A binder for the Fic-like C-terminal domain-containing protein of Eubacteriales (Fic stands for filamentation induced by cAMP) faces a chemically mixed site. Nonpolar side chains lie among arginines and aspartates, so the antibody must cover greasy surface without stranding charges away from water or a partner. Every structure and change in binding described here is computed, and none has been checked by experiment.

Target: MLSQIDKSLDDISIQVSESDAYISEAIKKLLEVMEYDIPYTSKILMEKLGLKSKEGFRRNYLRPAIDMNLICMTIPDKPNSRNQRYVKV

Starting antibody Fv: VH: EVQLVESGGGLVQPGGSLRLSCAASGFTFRFSIIHWVRQAPGKGLEWVASIRVVRGRTSYADSVKGRFTISADTSKNTAYLQMNSLRAEDTAVYYCARFNPKMSSESGEIEFDDYWGQGTLVTVSS VL: DIQMTQSPSSLSASVGDRVTITCRASQSISYNYAWYQQKPGKAPKLLIYSSASLQSGVPSRFSGSRSGTDFTLTISSLQPEDFATYYCQQLNLPYPYMTFGQGTKVEIK

Predicted complex (target, then binder):
Amino acid sequence: MLSQIDKSLDDISIQVSESDAYISEAIKKLLEVMEYDIPYTSKILMEKLGLKSKEGFRRNYLRPAIDMNLICMTIPDKPNSRNQRYVKV
Amino acid sequence: EVQLVESGGGLVQPGGSLRLSCAASGFTFRFSIIHWVRQAPGKGLEWVASIRVVRGRTSYADSVKGRFTISADTSKNTAYLQMNSLRAEDTAVYYCARFNPKMSSESGEIEFDDYWGQGTLVTVSS
Amino acid sequence: DIQMTQSPSSLSASVGDRVTITCRASQSISYNYAWYQQKPGKAPKLLIYSSASLQSGVPSRFSGSRSGTDFTLTISSLQPEDFATYYCQQLNLPYPYMTFGQGTKVEIK
């Protein structure tokens, strides 16, 4: 029983990390606070998500969503621009 | 690991139709942007069409608008290019391509991995 | 639509030469600008992204630069394997769409 449950949890973890059902709850929440084609600052997104850590937001929300082509930068050739905004696409 | 394999090219008469396939593996297809780029014999690269698979948002070059349709089937990890009303100037090798942006953890810069198929030849001739 | 006007259309050079290829975008916008290399019978290969960033595995003799709407690819010391056709490209991911320059064929003198 416990051995089968452990394997099932491992399989679920692998499947979550490999499929598009692998969109984390963090990314799902990020997408829920964004409307398509509307540019947002990181400050506004963090406020909507109730986040205080810029590092945590970038690591768990921003980078994964960009890597999955779910959001894009408005100024991609200057990623650290103070005018940078993010768009749900 | 990443593979894009085009198929469906061949000889077709002007005014005819053909459907190209781009079978994908080694990445999460649903989150991809798939592009068709063609190259006429002895000529340069010409973008044809793109699809953002998740939203199904499509874009077309002016030269193919109204004649070509790009689509995707996530259950088969395959993108398609339906080509109608074919003309002699559509003769080309057709590549499918994927560009995968990643945000660098160190600099925050957007890096790219590009992947291309080997291409499939479409010849429009009588 | 953004046009990418590339020059020259061809050039002849010897091994060891410094080669410069230019491309002009019809508008000044913050898109991803890239350079590709293509050898006969092969798919294109990405060399430079974001105007000046060197793709992994690309030799350091390749470099890119941007001044406004003008983009330059430089090969500091041409090698035998560098005889190929080169394309500049812009890529807009949100829509998406892309445009290539006309290409520059680099041939042996």

Numbering runs sequentially along each chain. Initially, heavy Phe31, Ile33 and Arg52 gather around target Asn69, while heavy Met103 rests against target Leu62, Arg63, Ile66 and Met73. Heavy Arg55 and Arg57 pair with target Asp37, and light Arg66 with target Asp77. Each variant is built on the incumbent, the best design so far.

## Variant 1

If the binder undergoes heavy p.Arg55Tyr/p.Ser105Asn/p.Ser107Tyr, its complex is predicted to form far less readily. No reliable pose emerges, so the new contacts are unknown. Tyrosine cannot reproduce the salt bridge from heavy Arg55 to target Asp37, but enlarging the CDR-H3 serines may also matter.

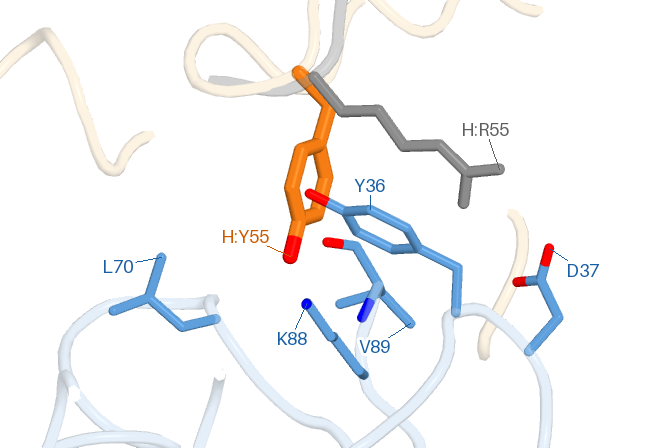
Heavy p.Arg55Tyr is laid onto the incumbent's pose near target Tyr36 and Asp37, with the old side chain gray, the new orange and target residues blue. These views use one predicted model apiece and draw its polar contacts as dashes; some don't hold up in repeat predictions, and the text doesn't count them.

## Variant 2

The heavy p.Arg30Lys/p.Arg52Lys/p.Ser107Val variant's predicted binding greatly underperforms the incumbent's. Its placement is uncertain. Lysine preserves charge but lacks arginine's flat guanidinium group, and may miss the hydrogen bond from heavy Arg52 to the target Asn69 backbone. The branched valine is another suspect.

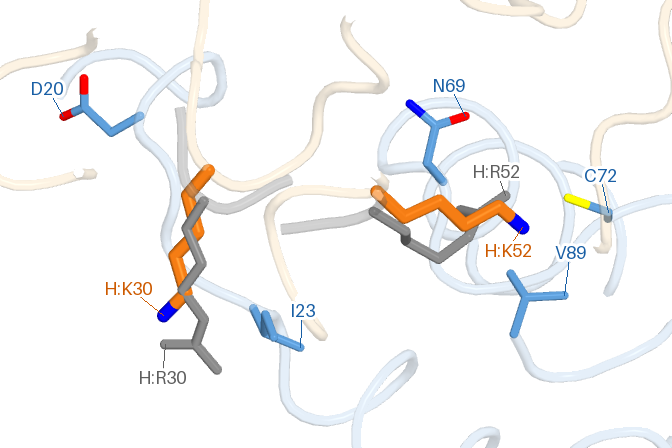
Heavy p.Arg30Lys/p.Arg52Lys appears with target Ile23, Asn69 and Val89.

## Variant 3

Heavy p.Ser105Thr/p.Ser107Ile with light p.Ser30Lys likely disfavors complex formation strongly. Light Ser30 had rested on target Ile75, and heavy Ser107 had grazed target Asn80; the new contacts cannot be assigned. Every variant so far enlarges heavy 107, suggesting that this loop position needs a small residue.

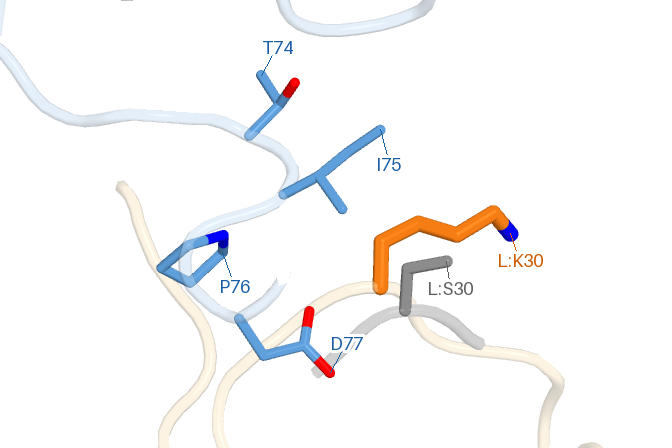
Light p.Ser30Lys is shown beside target Thr74 through Asp77.

## Variant 4

With heavy p.Ser32Gly/p.Arg55Leu and light p.Leu93Pro, the complex is expected to form far less readily. Again there is no dependable pose. Leucine removes a charge facing target Asp37, while glycine and proline could reshape their loops, and these effects cannot be separated.

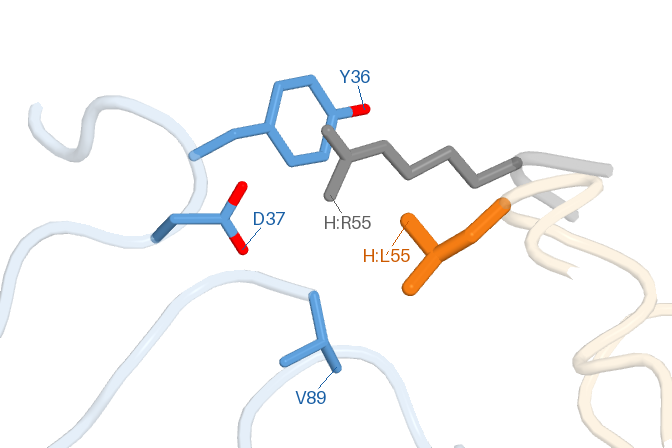
Heavy p.Arg55Leu is overlaid on the incumbent's pose near target Tyr36, Asp37 and Val89.

## Variant 5

The heavy p.Arg30Thr/p.Ser104Phe/p.Ile110Val variant's modelled binding underperforms the incumbent's. Heavy Thr30 reaches target Val16 and heavy Val110 adds target Pro79, but heavy Phe104 only skims the target, as serine did. Packing of heavy Pro101 on target Asn69 and light Ser30 on target Ile75 disappears, perhaps outweighing the gains. The starting design remains the incumbent.

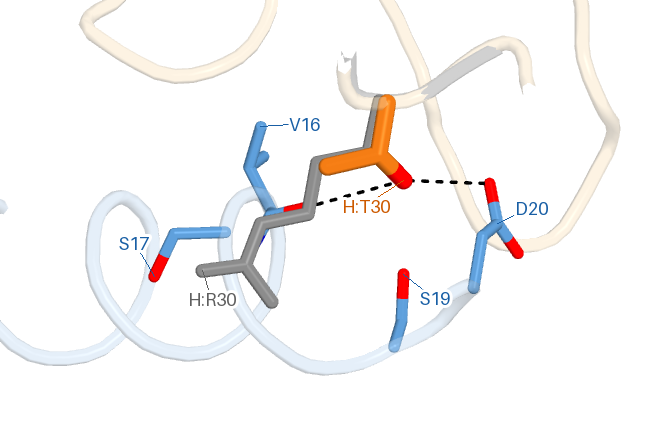
Heavy p.Arg30Thr is shown near target Val16, with the old binder laid onto the new pose.

## Variant 6

Heavy p.Gly108Phe likely favors complex formation. Where glycine hardly met the target, the ring now lies against target Arg58, Leu62, Met73 and Pro79. Heavy Ser104 and Ser107, also in CDR-H3, gain backbone hydrogen bonds to target Arg63. This lone replacement earns the credit, plausibly by filling a largely nonpolar hollow and steadying its loop. The variant becomes the incumbent.

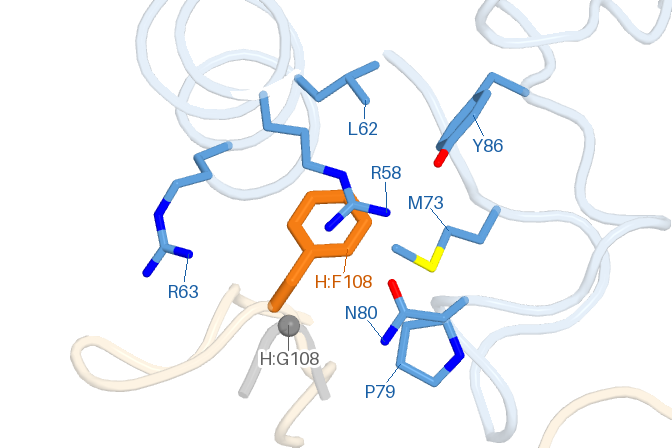
Heavy p.Gly108Phe appears among target Arg58, Leu62, Met73 and Pro79.

## Variant 7

If the binder undergoes heavy p.Phe31Met/p.Arg52Ile/p.Glu109Phe, its complex is predicted to form far less readily. Heavy Met31 keeps target Ile23 and Met68 but loses Ile12 and Leu70. Heavy Ile52 still meets target Val89, yet its side chain cannot hydrogen-bond to target Asn69. New packing, including heavy Phe109 on target Pro79, apparently fails to compensate.

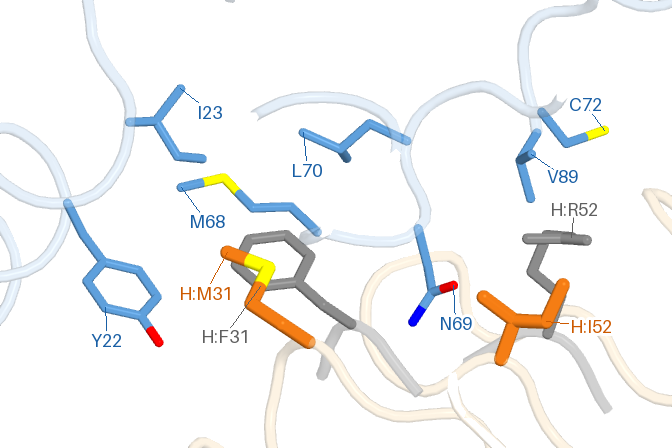
Heavy p.Phe31Met/p.Arg52Ile is drawn with target Ile23, Met68, Asn69 and Val89.

## Variant 8

The heavy p.Thr28Ser/p.Arg57Ile/p.Ser104Arg variant's computed binding falls short of the incumbent's. Heavy 28 stays peripheral, while heavy Ile57 gives up the salt bridge to target Asp37. Heavy 104 and 107 lose their backbone bonds to target Arg63, possibly because the incoming arginine is repelled by this positive patch.

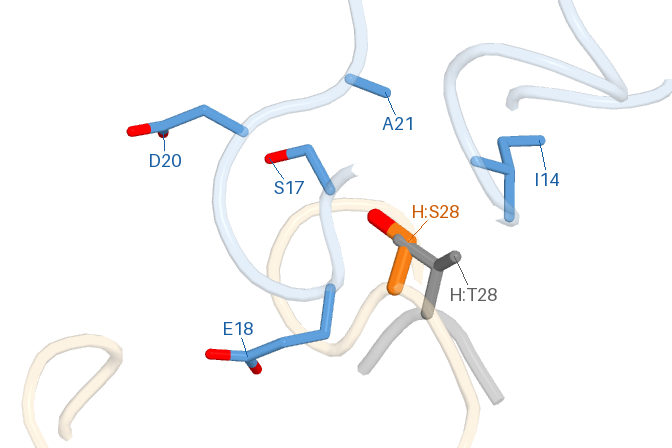
Heavy p.Thr28Ser is shown near target Ser17, Glu18 and Ala21.

## Variant 9

Heavy p.Asn100Asp/p.Phe108Gly with light p.Met98Val likely disfavors complex formation. The ring's packing vanishes, along with the loop's backbone bonds to target Arg63, reversing the gains of variant 6. Heavy Asp100 also loses the hydrogen bond that asparagine made to target Asn69. Light 98 has no lasting target contact in either form.

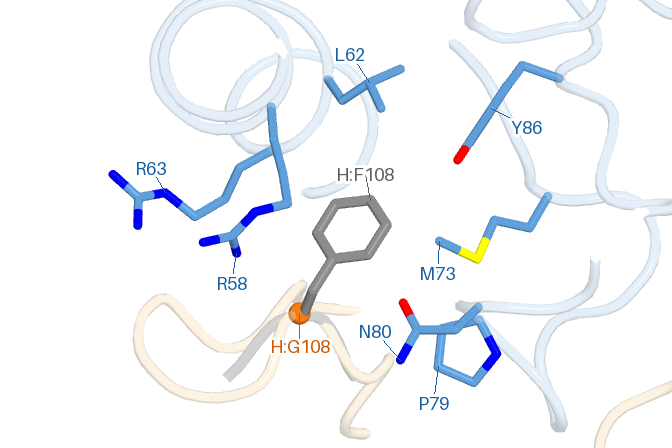
Heavy p.Phe108Gly is drawn with target Arg58, Leu62, Met73 and Pro79.

## Variant 10

With heavy p.Glu106Asn and light p.Asn32Thr/p.Tyr95Ser, the complex is expected to form more readily. In CDR-L1, light Thr32 hydrogen-bonds to target Asp77, whereas asparagine had no stable partner. Light Ser51 also bonds to that aspartate as the salt bridge from light Arg66 lapses. Hydroxyls suit a carboxylate and may explain the gain, although the other replacements, which make no persistent contact, could act indirectly. All three carry forward.

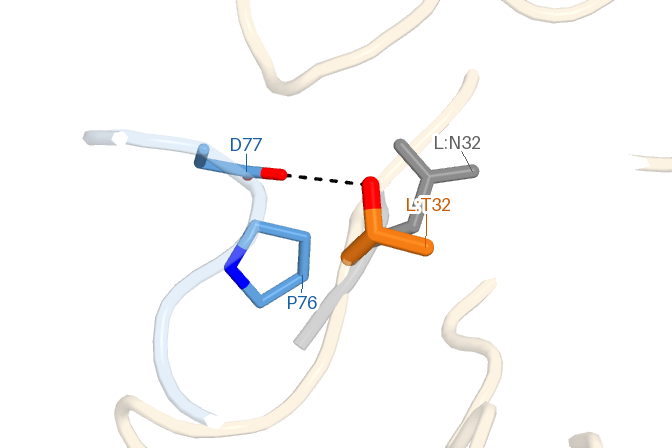
Light p.Asn32Thr appears beside target Pro76 and Asp77.

## Variant 11

For heavy p.Arg55Ser/p.Ser104Thr with light p.Pro94Ile, predicted binding parallels the incumbent's. Heavy Ser55 surrenders packing on target Tyr36 and a bond to the target Val89 backbone, while heavy Thr104 keeps its bond to target Arg63. Light Ile94 extends from target Cys72 to Val87 and Val89. Gains and losses seem to cancel, and the incumbent stays.

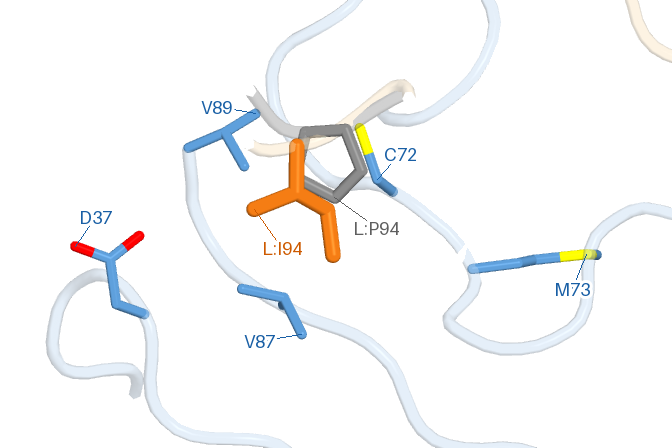
Light p.Pro94Ile is shown with target Cys72, Val87 and Val89.

## Variant 12

Heavy p.Phe31Val/p.Arg52Tyr with light p.Ile29Glu likely favors complex formation. Heavy Val31 preserves packing on target Met68 and the backbone bond to target Asn69. In CDR-H2, heavy Tyr52 trades a hydrogen bond for packing on that asparagine and retains target Val89, so a flat ring may substitute well for guanidinium. Light Glu29 merely brushes the target, but light Tyr33 gains a backbone bond to target Asp77. All three enter the incumbent, their individual contributions unresolved.

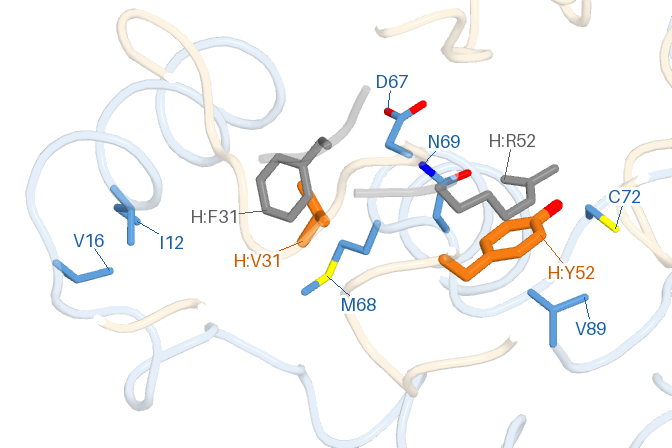
Heavy p.Phe31Val/p.Arg52Tyr appears with target Met68, Asn69 and Val89.

## Variant 13

If the binder undergoes heavy p.Ile33Gly/p.Ser104Pro and light p.Tyr33Lys, its complex is predicted to form far less readily. The backbone bonds from heavy 104 and light 33 survive. However, heavy Gly33 lacks isoleucine's packing on target Asn69, and heavy Met103 loses packing on target Asp67. Uncovering the asparagine may be costly, though these contacts may not explain the whole drop.

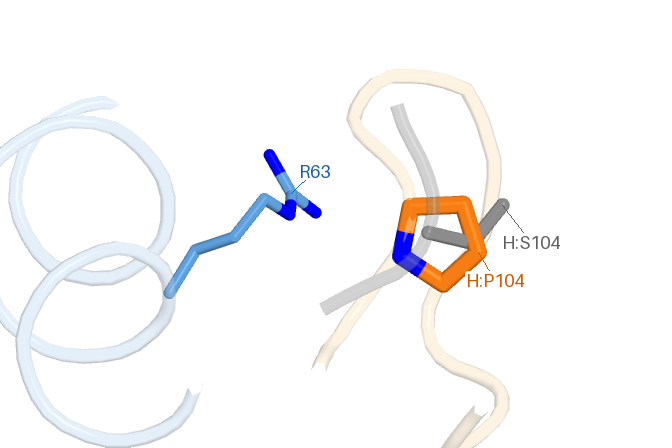
Heavy p.Ser104Pro is drawn beside target Arg63.

## Variant 14

For heavy p.Tyr52Arg/p.Phe108Gly with light p.Thr32Ser, modelled binding greatly underperforms the incumbent's. Light Ser32 keeps threonine's contacts with target Pro76 and Asp77, and heavy Arg52 recovers its bond to target Asn69. Heavy Gly108 vacates the hollow beside target Met73, probably a major cost given variant 6, though losing the tyrosine may add to it.

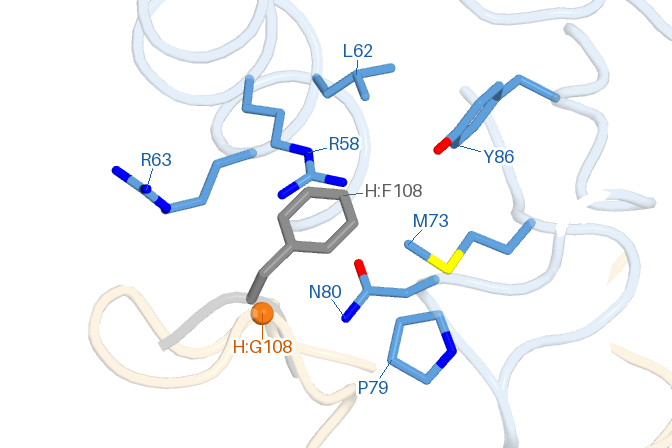
Heavy p.Phe108Gly appears among target Arg58, Leu62, Met73 and Pro79.

## Variant 15

Heavy p.Val31Thr/p.Phe108Tyr with light p.Ser51His likely disfavors complex formation strongly. Heavy Thr31 and light His51 retain their predecessors' contacts. Heavy Tyr108 keeps target Arg58 but leaves Leu62, Met73 and Pro79 for Asn80. A reasonable inference is that its hydroxyl fits the nonpolar hollow poorly and displaces the ring.

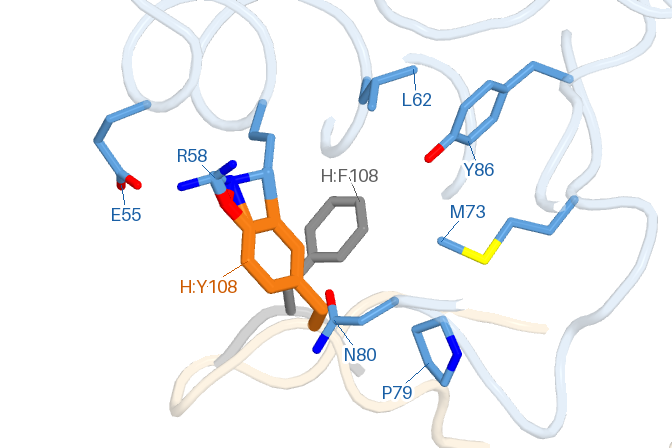
Heavy p.Phe108Tyr is shown with target Arg58, Leu62, Met73, Pro79 and Asn80.

## Variant 16

With heavy p.Arg30Glu and light p.Ser50Gln/p.Pro94Lys, the complex is expected to form less readily. Heavy Glu30 reaches target Val16, and light Gln50 and Lys94 bond to the backbones of target Pro76 and Asp37, respectively. Meanwhile light 94 leaves target Cys72, heavy Asn100 loses its bond to target Asn69, and heavy Phe108 loses target Pro79. The new polar contacts may not repay that disturbance.

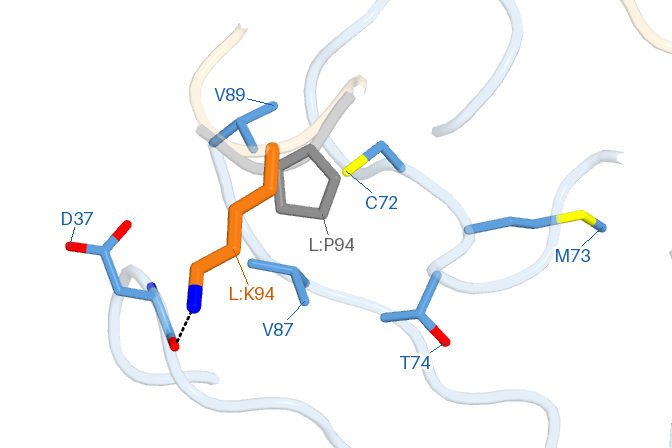
Light p.Pro94Lys is drawn with target Asp37, Cys72 and Val87.

## Variant 17

For heavy p.Arg55Phe/p.Arg57Phe with light p.Ser50Arg, computed binding falls far below the incumbent's. No trustworthy pose is available. Phenylalanine cannot maintain heavy Arg55's hydrogen bond to target Tyr36 or heavy Arg57's salt bridge to target Asp37, and light Arg50 might crowd target Asp77, where serine fitted.

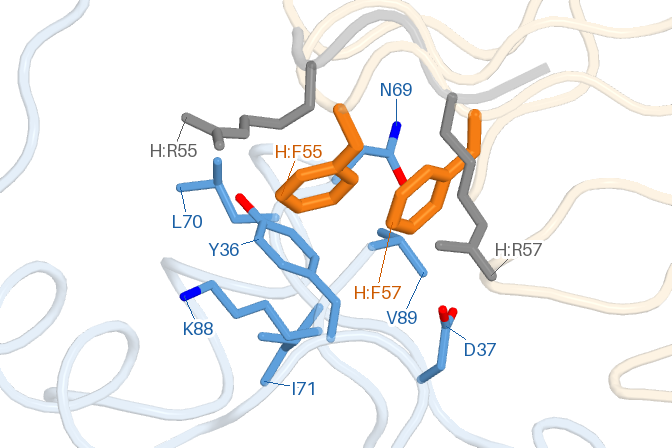
Heavy p.Arg55Phe/p.Arg57Phe is laid onto the incumbent's pose near target Tyr36, Asp37 and Val89.

## What the target asks of a binder

The best design is variant 12, predicted to bind far better than the start. It carries heavy p.Phe31Val/p.Arg52Tyr/p.Glu106Asn/p.Gly108Phe and light p.Ile29Glu/p.Asn32Thr/p.Tyr95Ser.

Final sequence: VH: EVQLVESGGGLVQPGGSLRLSCAASGFTFRVSIIHWVRQAPGKGLEWVASIYVVRGRTSYADSVKGRFTISADTSKNTAYLQMNSLRAEDTAVYYCARFNPKMSSNSFEIEFDDYWGQGTLVTVSS VL: DIQMTQSPSSLSASVGDRVTITCRASQSESYTYAWYQQKPGKAPKLLIYSSASLQSGVPSRFSGSRSGTDFTLTISSLQPEDFATYYCQQLNLPSPYMTFGQGTKVEIK

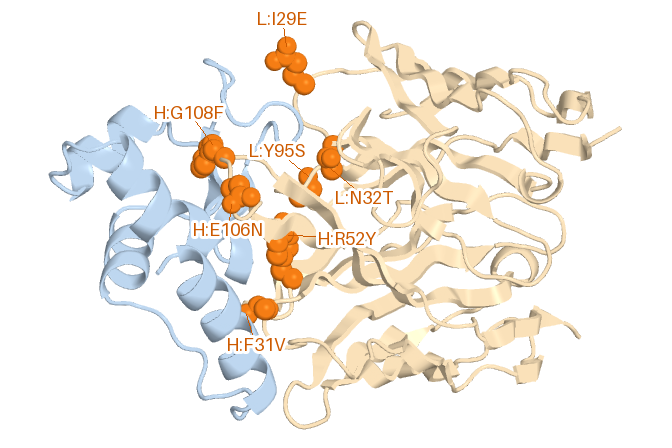
The final complex shows the target in pale blue and the binder in pale orange, with side chains that differ from the start as orange spheres.

The predictions most clearly favor phenylalanine at heavy 108, against target Arg58, Leu62, Met73 and Pro79, with heavy Met103 covering the neighboring surface. Other preferences rest on grouped replacements. Around target Asn69, the favored arrangement combines packing from heavy Val31, Ile33 and Tyr52 with a hydrogen bond from heavy Asn100. Target Asp77 appears to suit small hydroxyl donors at light 32 and 51, and target Asp37 a positive partner at heavy 57.

The predictions argue against glycine or tyrosine at heavy 108 and, less certainly, against enlarging heavy Ser107, removing the side chain of heavy Ile33, or placing bulky hydrophobic residues at heavy 55 and 57. At heavy 104 they favor serine or threonine, in a loop whose backbone stays within bonding reach of target Arg63.